Interviewer: The surface in question is a largely helical face of the target, with a greasy centre and charged residues around its rim. The target is a ribbon-helix-helix domain-containing protein from a Gammaproteobacteria bacterium, and the binder is an 80-residue miniprotein. Here are the two starting sequences.
Target: MTKRSSEKTETAVAEAKRSPHTIRFFDPEWERIEKFAEARGLAPAEYVRSATLSAVVDNGVSVAELAQFIERTFRATYMLASRMRNEMLEAGEQDELDTLVADARWVQQKIQRPASE
Starting binder: MSESTKIRLKAIIVVFKGLGKIASKLGKISIKGAKQLVKLQKLVILLSKAEKGSEEEKKKYYKQIAEISAELEKEFEEEE
What holds them together at the outset?

Designer: In the starting model, the binder's first helix does most of the work. Its I12, F16 and L19 lie along the target's nonpolar strip, from I70 through A81 to L100, while binder R8 forms a salt bridge with target E87. The second helix adds L37, V44 and L47, and binder E51 pairs with target R83. All of this is computed, not measured: a structure prediction model supplies the poses, and each effect comes from comparing its interface scores. Whether any design really binds is unknown.

Interviewer: The first variant is I22L plus G27P. What do those positions do beforehand?

Designer: Binder I22 only grazes target I70, and G27, in a loop, has no steady contact. With both swaps, predicted affinity is higher, so this variant becomes the parent. L22 still only grazes I70, but P27 now rests against target V63, and the neighbouring binder L26 shifts from V63 and L66 to I70. Proline offers more nonpolar surface than glycine, which may help, though the pair isn't separated.

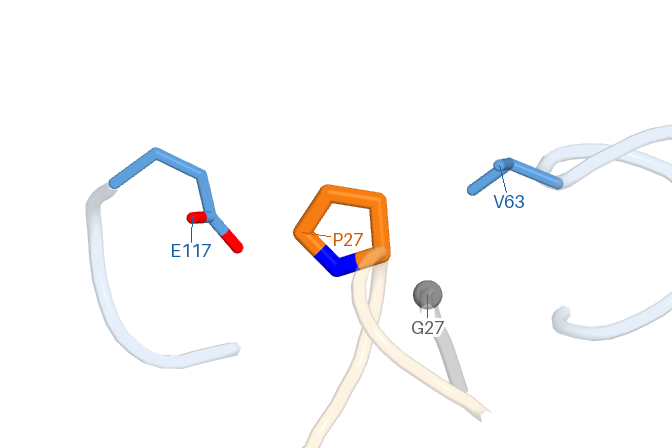
Close-up of G27P near target V63 and E117, with the old side chain gray, the new one orange and the target's residues blue. Here and below, any dashes link polar atoms that lie close in one sampled model; the text counts only contacts that most of the models share.

Interviewer: Next comes K21E plus A34P. Are these residues busy?

Designer: Hardly. Binder K21 brushes target W106, and A34 brushes N59. Predicted affinity is about level with the parent, which stays. E21 makes a firmer contact with W106 and P34 reaches target L66, but L26 trades I70 for V63. My inference is that these small rearrangements roughly cancel.

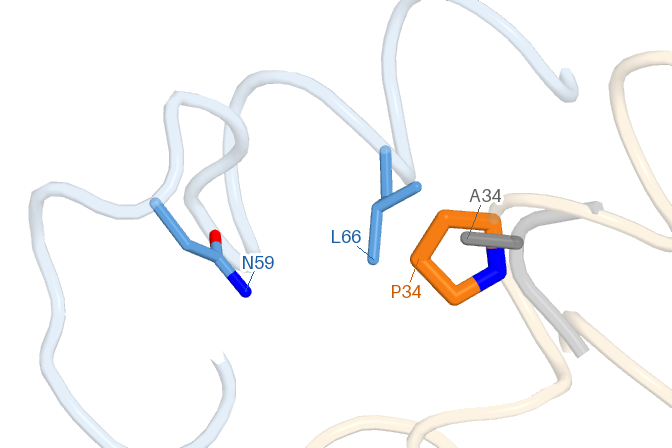
Close-up of A34P with target N59 and L66.

Interviewer: What about R8W, V44A and L47I together?

Designer: Those touch established contacts. Binder R8 lies on target M84 and bridges to E87, V44 meets A76, and L47 meets L80. The predicted loss is large, and the parent is kept. The model no longer places the binder reliably, so there are no new contacts to read. Tryptophan can't replace arginine's charge opposite E87, which may contribute, but the three swaps can't be told apart.

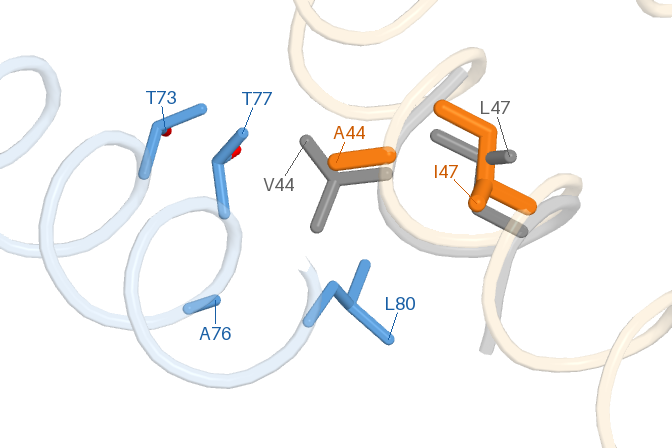
Close-up of V44A and L47I with target T73, A76, T77 and L80.

Interviewer: Then L9F plus S24E. What is there to replace?

Designer: Binder L9 sits against target M84, M88 and E96, while S24 only skims W106, K110 and A115. Predicted affinity increases, and this variant is the new parent. F9 keeps L9's contacts and adds T99, E24 forms a salt bridge with target K110, and binder I13 now touches T99 and L100. The larger aromatic ring probably covers more of the nonpolar surface, though E24 arrives with it and may share the credit.

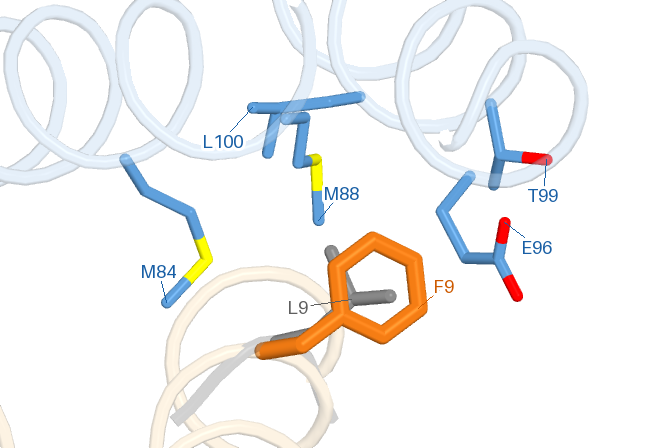
Close-up of L9F with target M84, M88, E96, T99 and L100.

Interviewer: I13R, K49M and E79M follow. Isn't I13 already in contact?

Designer: It is, with target T99, L100 and D103. Binder K49 and E79 have no steady contacts. The result is another predicted gain, and the parent changes again. R13 gives up the greasy contacts for a salt bridge with D103. M49 just skims target A43, and M79 touches nothing. Elsewhere, the backbone of binder M1 hydrogen-bonds to E93, F9 exchanges T99 for L100, and I12 gains L100. Placing a positive charge opposite D103 is the likeliest reason, but it isn't tested alone.

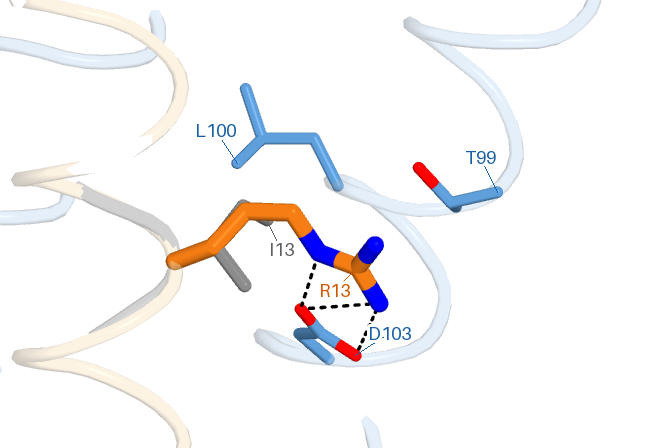
Close-up of I13R with target T99, L100 and D103, the old binder laid onto the new pose.

Interviewer: How about V15I with K35Q?

Designer: Binder V15 sits on target T77, and K35 lightly touches D58. Predicted affinity is essentially unchanged, so the parent remains. I15 still meets T77, and Q35 loses its faint contact. R13 picks up L100 while F16 drops it, and V44 moves from A76 to L80. Isoleucine is only slightly larger than valine, which fits a small effect.

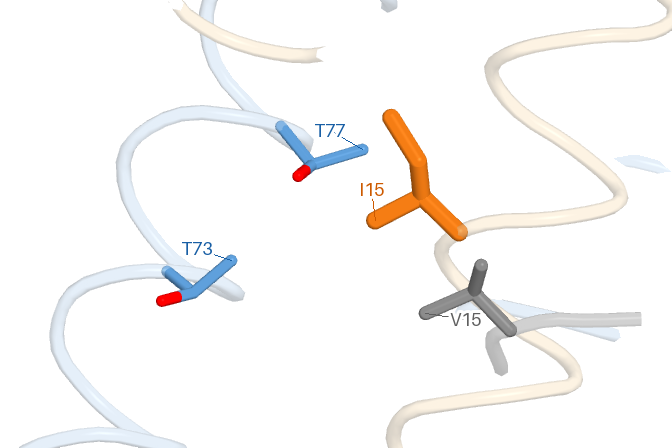
Close-up of V15I with target T73 and T77.

Interviewer: F9N plus E24D revisits two positions already changed. What do they hold now?

Designer: Binder F9 covers target M84, M88, E96 and L100. E24 bridges to K110, although it also lies near the like charge of E117. Predicted affinity is far lower, and the parent stands. The model offers no trustworthy placement to inspect. Asparagine is small and polar where a nonpolar ring had been, a plausible cause, though E24D is there too.

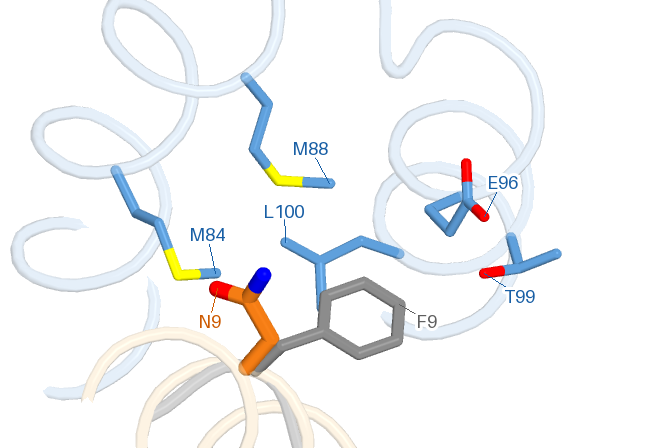
Close-up of F9N with target M84, M88, E96, T99 and L100, the variant laid onto the parent's pose.

Interviewer: The next trio is V15I, I29V and A34L, all nonpolar for nonpolar.

Designer: Yes. Binder V15 contacts target T77, I29 skims L66, and A34 skims V57 and L66. Even so, there is a severe predicted loss, and the parent is retained. Again the pose can't be trusted, and the parent's light contacts at 29 and 34 don't explain so large a drop. V15I did no harm beside K35Q, but that doesn't settle which swap matters here.

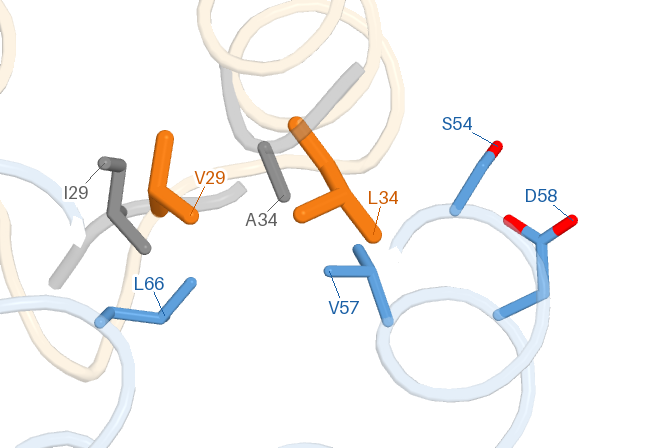
Close-up of I29V and A34L with target S54, V57, D58 and L66, the variant laid onto the parent's pose.

Interviewer: E24S plus P27G undoes two earlier swaps. What is at stake?

Designer: The salt bridge from binder E24 to target K110, and P27's contact with V63. Yet predicted affinity stays about the same, and so does the parent. S24 only grazes W106 and K110, G27 only grazes V63, and L26 swaps I70 for V63. Losing the salt bridge also removes a like charge near E117, so the two effects may offset each other. Neither E24 nor P27 looks essential.

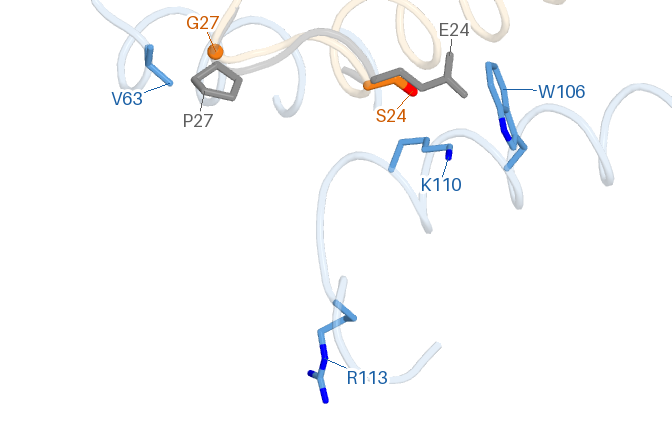
Close-up of E24S and P27G with target V63, W106, K110 and R113.

Interviewer: R13L, F16W and E24M come as a set. What does F16 contribute?

Designer: Binder F16 is central, touching target F74, T77, Y78, A81, L100, D103, A104 and V107. R13 bridges to D103 and E24 to K110. Predicted affinity drops sharply, so the parent is unchanged. L13 touches T99, L100 and D103; W16 loses only Y78 and gains a hydrogen bond to T77; M24 lies on W106 and K110. Contact is plentiful, so the lost charge pairing at D103 is a reasonable suspect, but not an isolated one.

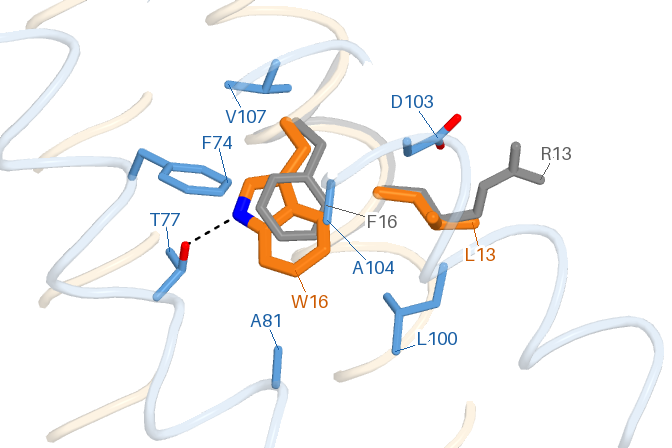
Close-up of R13L and F16W with target F74, T77, A81, L100, D103, A104 and V107.

Interviewer: And T5D with A23I?

Designer: Binder T5 rests on target M84, and A23 on K110. The variant fares far worse in prediction, and the parent carries on. D5 leaves M84 and ends up near E87, while I23 keeps K110 and adds I70 and I111. L26 gains V63, P27 loses it, and Q41 hydrogen-bonds to T73. Two negative charges close together, D5 and E87, probably hurt, even as I23 gains contacts.

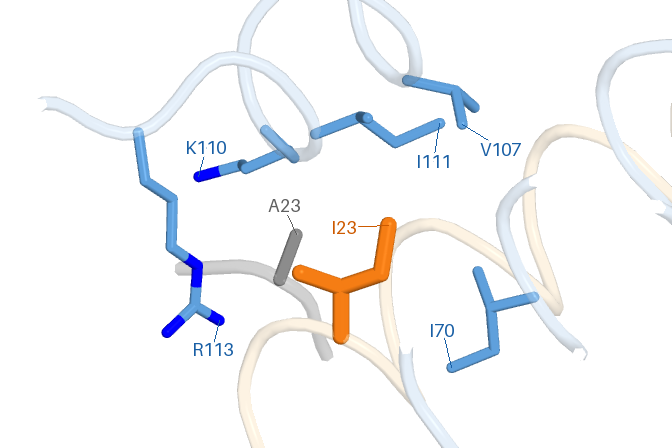
Close-up of A23I with target I70, V107, K110, I111 and R113.

Interviewer: Q41F plus E51Q moves to the second helix. What do those residues touch?

Designer: Binder Q41 lies on target F69, and E51 bridges to R83. There is a large predicted loss, and the parent holds. F41 keeps F69 and adds T73, while Q51 replaces the salt bridge with a hydrogen bond to R83. Those contacts look nearly intact, so they don't explain the size of the drop.

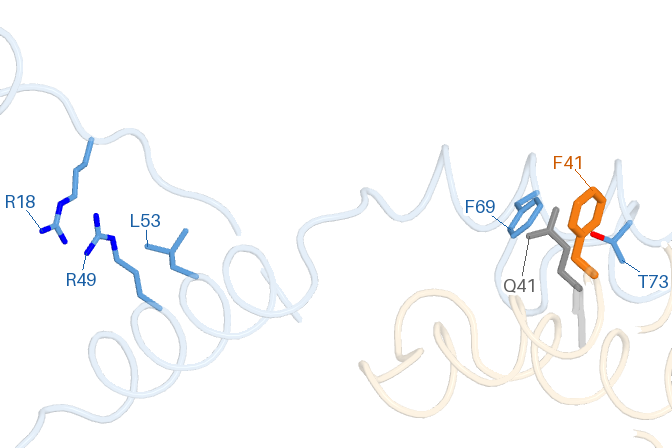
Close-up of Q41F with target R18, R49, L53, F69 and T73.

Interviewer: R8F and R13K alter both arginines. Does lysine keep its partner?

Designer: Before the swaps, binder R8 contacts target M84 and bridges to E87, and R13 bridges to D103. Predicted affinity is much lower, leaving the parent in place. K13 does keep the D103 bridge and adds a hydrogen bond to T99. F8 touches L80 and M84 but can't pair with E87, while I12 gives up L80, A81 and M84 for T77. Q41 gains a hydrogen bond to T73. The missing charge at position 8 is the likelier culprit.

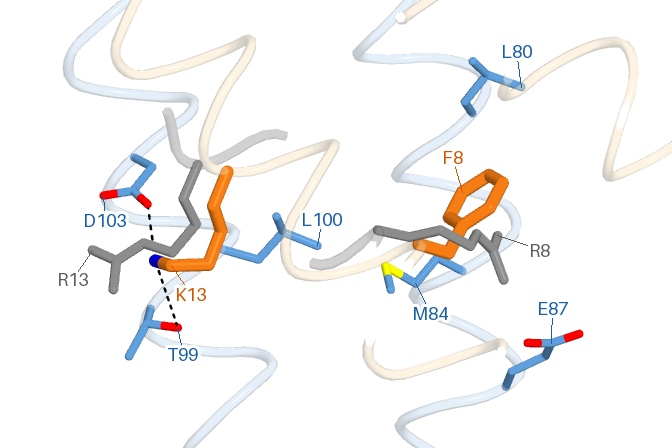
Close-up of R8F and R13K with target L80, M84, E87, T99, L100 and D103.

Interviewer: What of E24Q plus Q41R?

Designer: Here binder E24 bridges to target K110, and Q41 lies on F69. Predicted affinity barely moves, and the parent stays. Q24 still touches K110 without the bridge, and R41 still covers F69. Keeping both contacts may be enough at these positions.

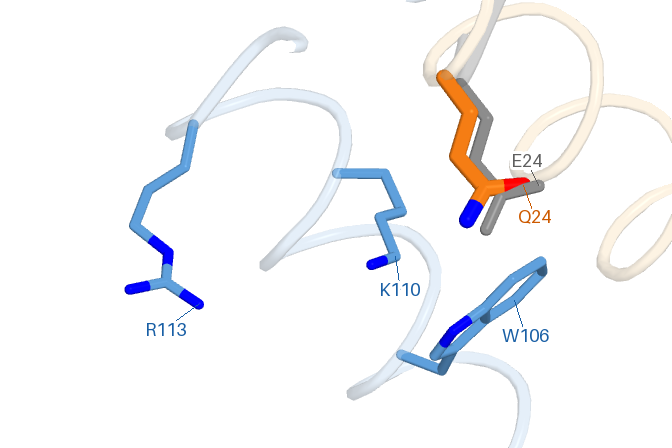
Close-up of E24Q with target W106, K110 and R113.

Interviewer: R8A, F9Y and F16M hit three first-helix positions. What happens?

Designer: They replace R8's bridge to target E87, F9's cover over M84, M88, E96 and L100, and F16's broad central contact. Predicted affinity decreases, plainly but not drastically, and the parent is kept. A8 only grazes M84. Y9 retains F9's contacts and adds a hydrogen bond to the backbone of E96. M16 loses Y78, A81 and L100, and L26 loses I70. Losing arginine's charge and phenylalanine's ring probably outweighs what Y9 adds.

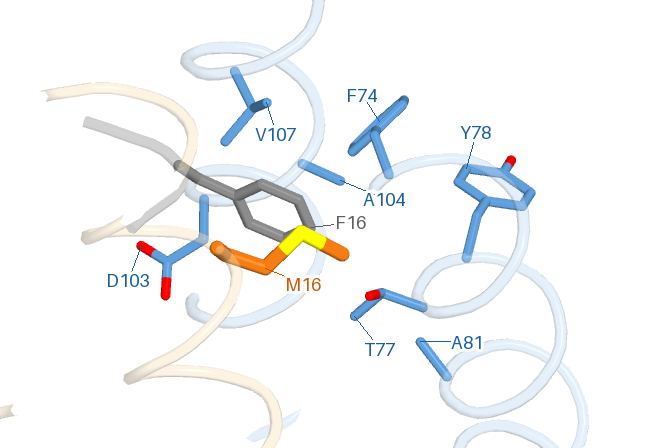
Close-up of F16M with target F74, T77, Y78, A81, D103, A104 and V107.

Interviewer: Now M1Y with V44H.

Designer: Binder M1 lies on target E93 and hydrogen-bonds to it through its backbone; V44 sits on A76. The outcome is a plain predicted loss, with no change of parent. Y1 still touches E93 but lacks the hydrogen bond, H44 still touches A76, and I12 gains T77. Histidine is more polar than valine, so it may suit this nonpolar spot less well.

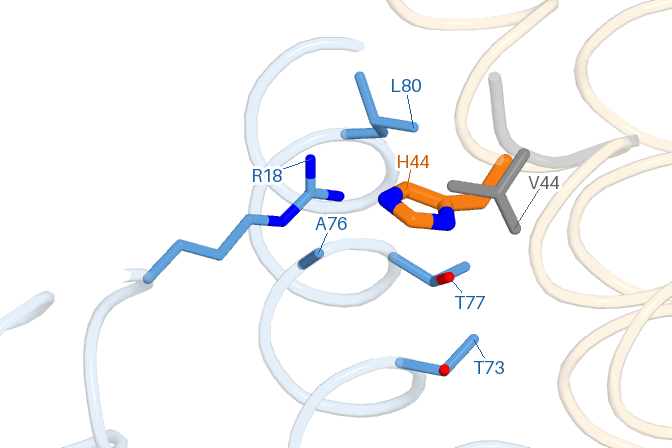
Close-up of V44H with target R18, T73, A76, T77 and L80.

Interviewer: M1E, L22H and L26D bring in more polar side chains. What do they displace?

Designer: M1's contacts with target E93, L22's light touch on I70, and L26's contact with A67 and I70. Predicted affinity falls steeply, and the parent survives. No dependable pose emerges. A charged aspartate suits the greasy patch at A67 and I70 poorly, which may be part of the answer, but the swaps aren't separated.

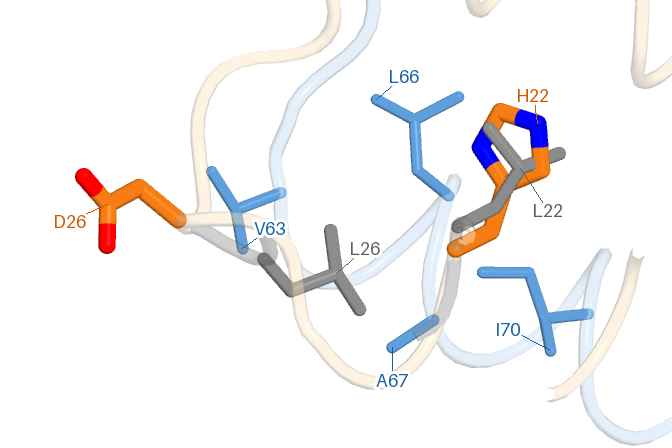
Close-up of L22H and L26D with target V63, L66, A67 and I70, the variant laid onto the parent's pose.

Interviewer: And E51K plus Y61Q?

Designer: Binder E51 bridges to target R83, and Y61 rests on G41. Predicted affinity is much the same, and the parent is not replaced. K51 leaves R83 and bridges to E87 instead, while Q61 has no steady contact. Exchanging one salt bridge for another may explain the balance.

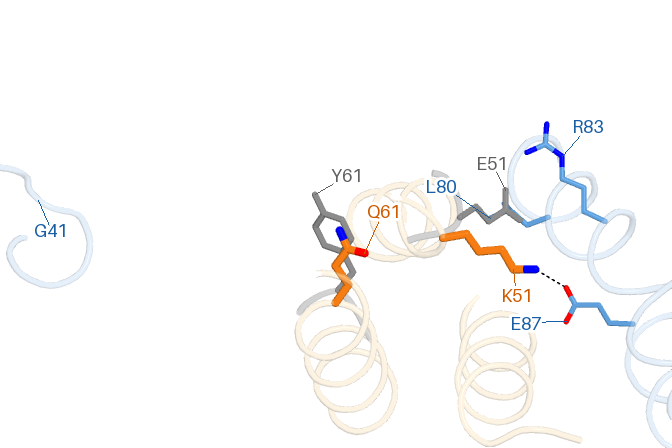
Close-up of E51K and Y61Q with target G41, L80, R83 and E87.

Interviewer: So which design comes out on top?

Designer: The parent set by I13R, K49M and E79M, which also carries I22L, G27P, L9F and S24E. Its predicted affinity is far higher than the starting design's.
Final binder: MSESTKIRFKAIRVVFKGLGKLAEKLPKISIKGAKQLVKLQKLVILLSMAEKGSEEEKKKYYKQIAEISAELEKEFEEME

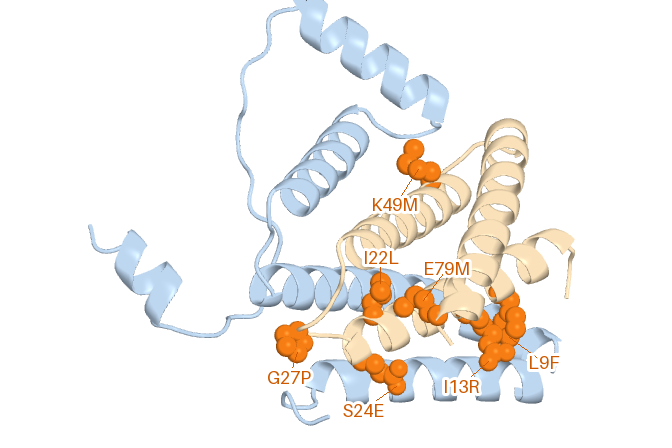
The whole final complex, target pale blue and binder pale orange, with side chains that differ from the start as orange spheres.

Interviewer: What does this target want from a binder?

Designer: The predictions favor a first helix that is greasy in the middle and positively charged at chosen points. Position 9 favors a large aromatic over the nonpolar strip at target M84, M88 and L100. Position 16 favors phenylalanine; the variants with tryptophan or methionine there do worse, always alongside other swaps. Arginine suits position 8, facing E87, and every variant that removes it loses predicted affinity, again in company. Position 13 favors a positive charge facing D103, with arginine the safer choice because lysine is tried only beside R8F.

Nonpolar side chains look best at 26, against A67 and I70, and at 44, against A76. Positions 24, 27, 51 and 61 appear more forgiving, although E51Q appears in one poor variant. What to avoid is acidic side chains near target E87, and polar or charged ones over the greasy strip. More contact alone is no guarantee: several variants gain contacts and still lose predicted affinity. Since every variant combines swaps, these are leanings, not proofs.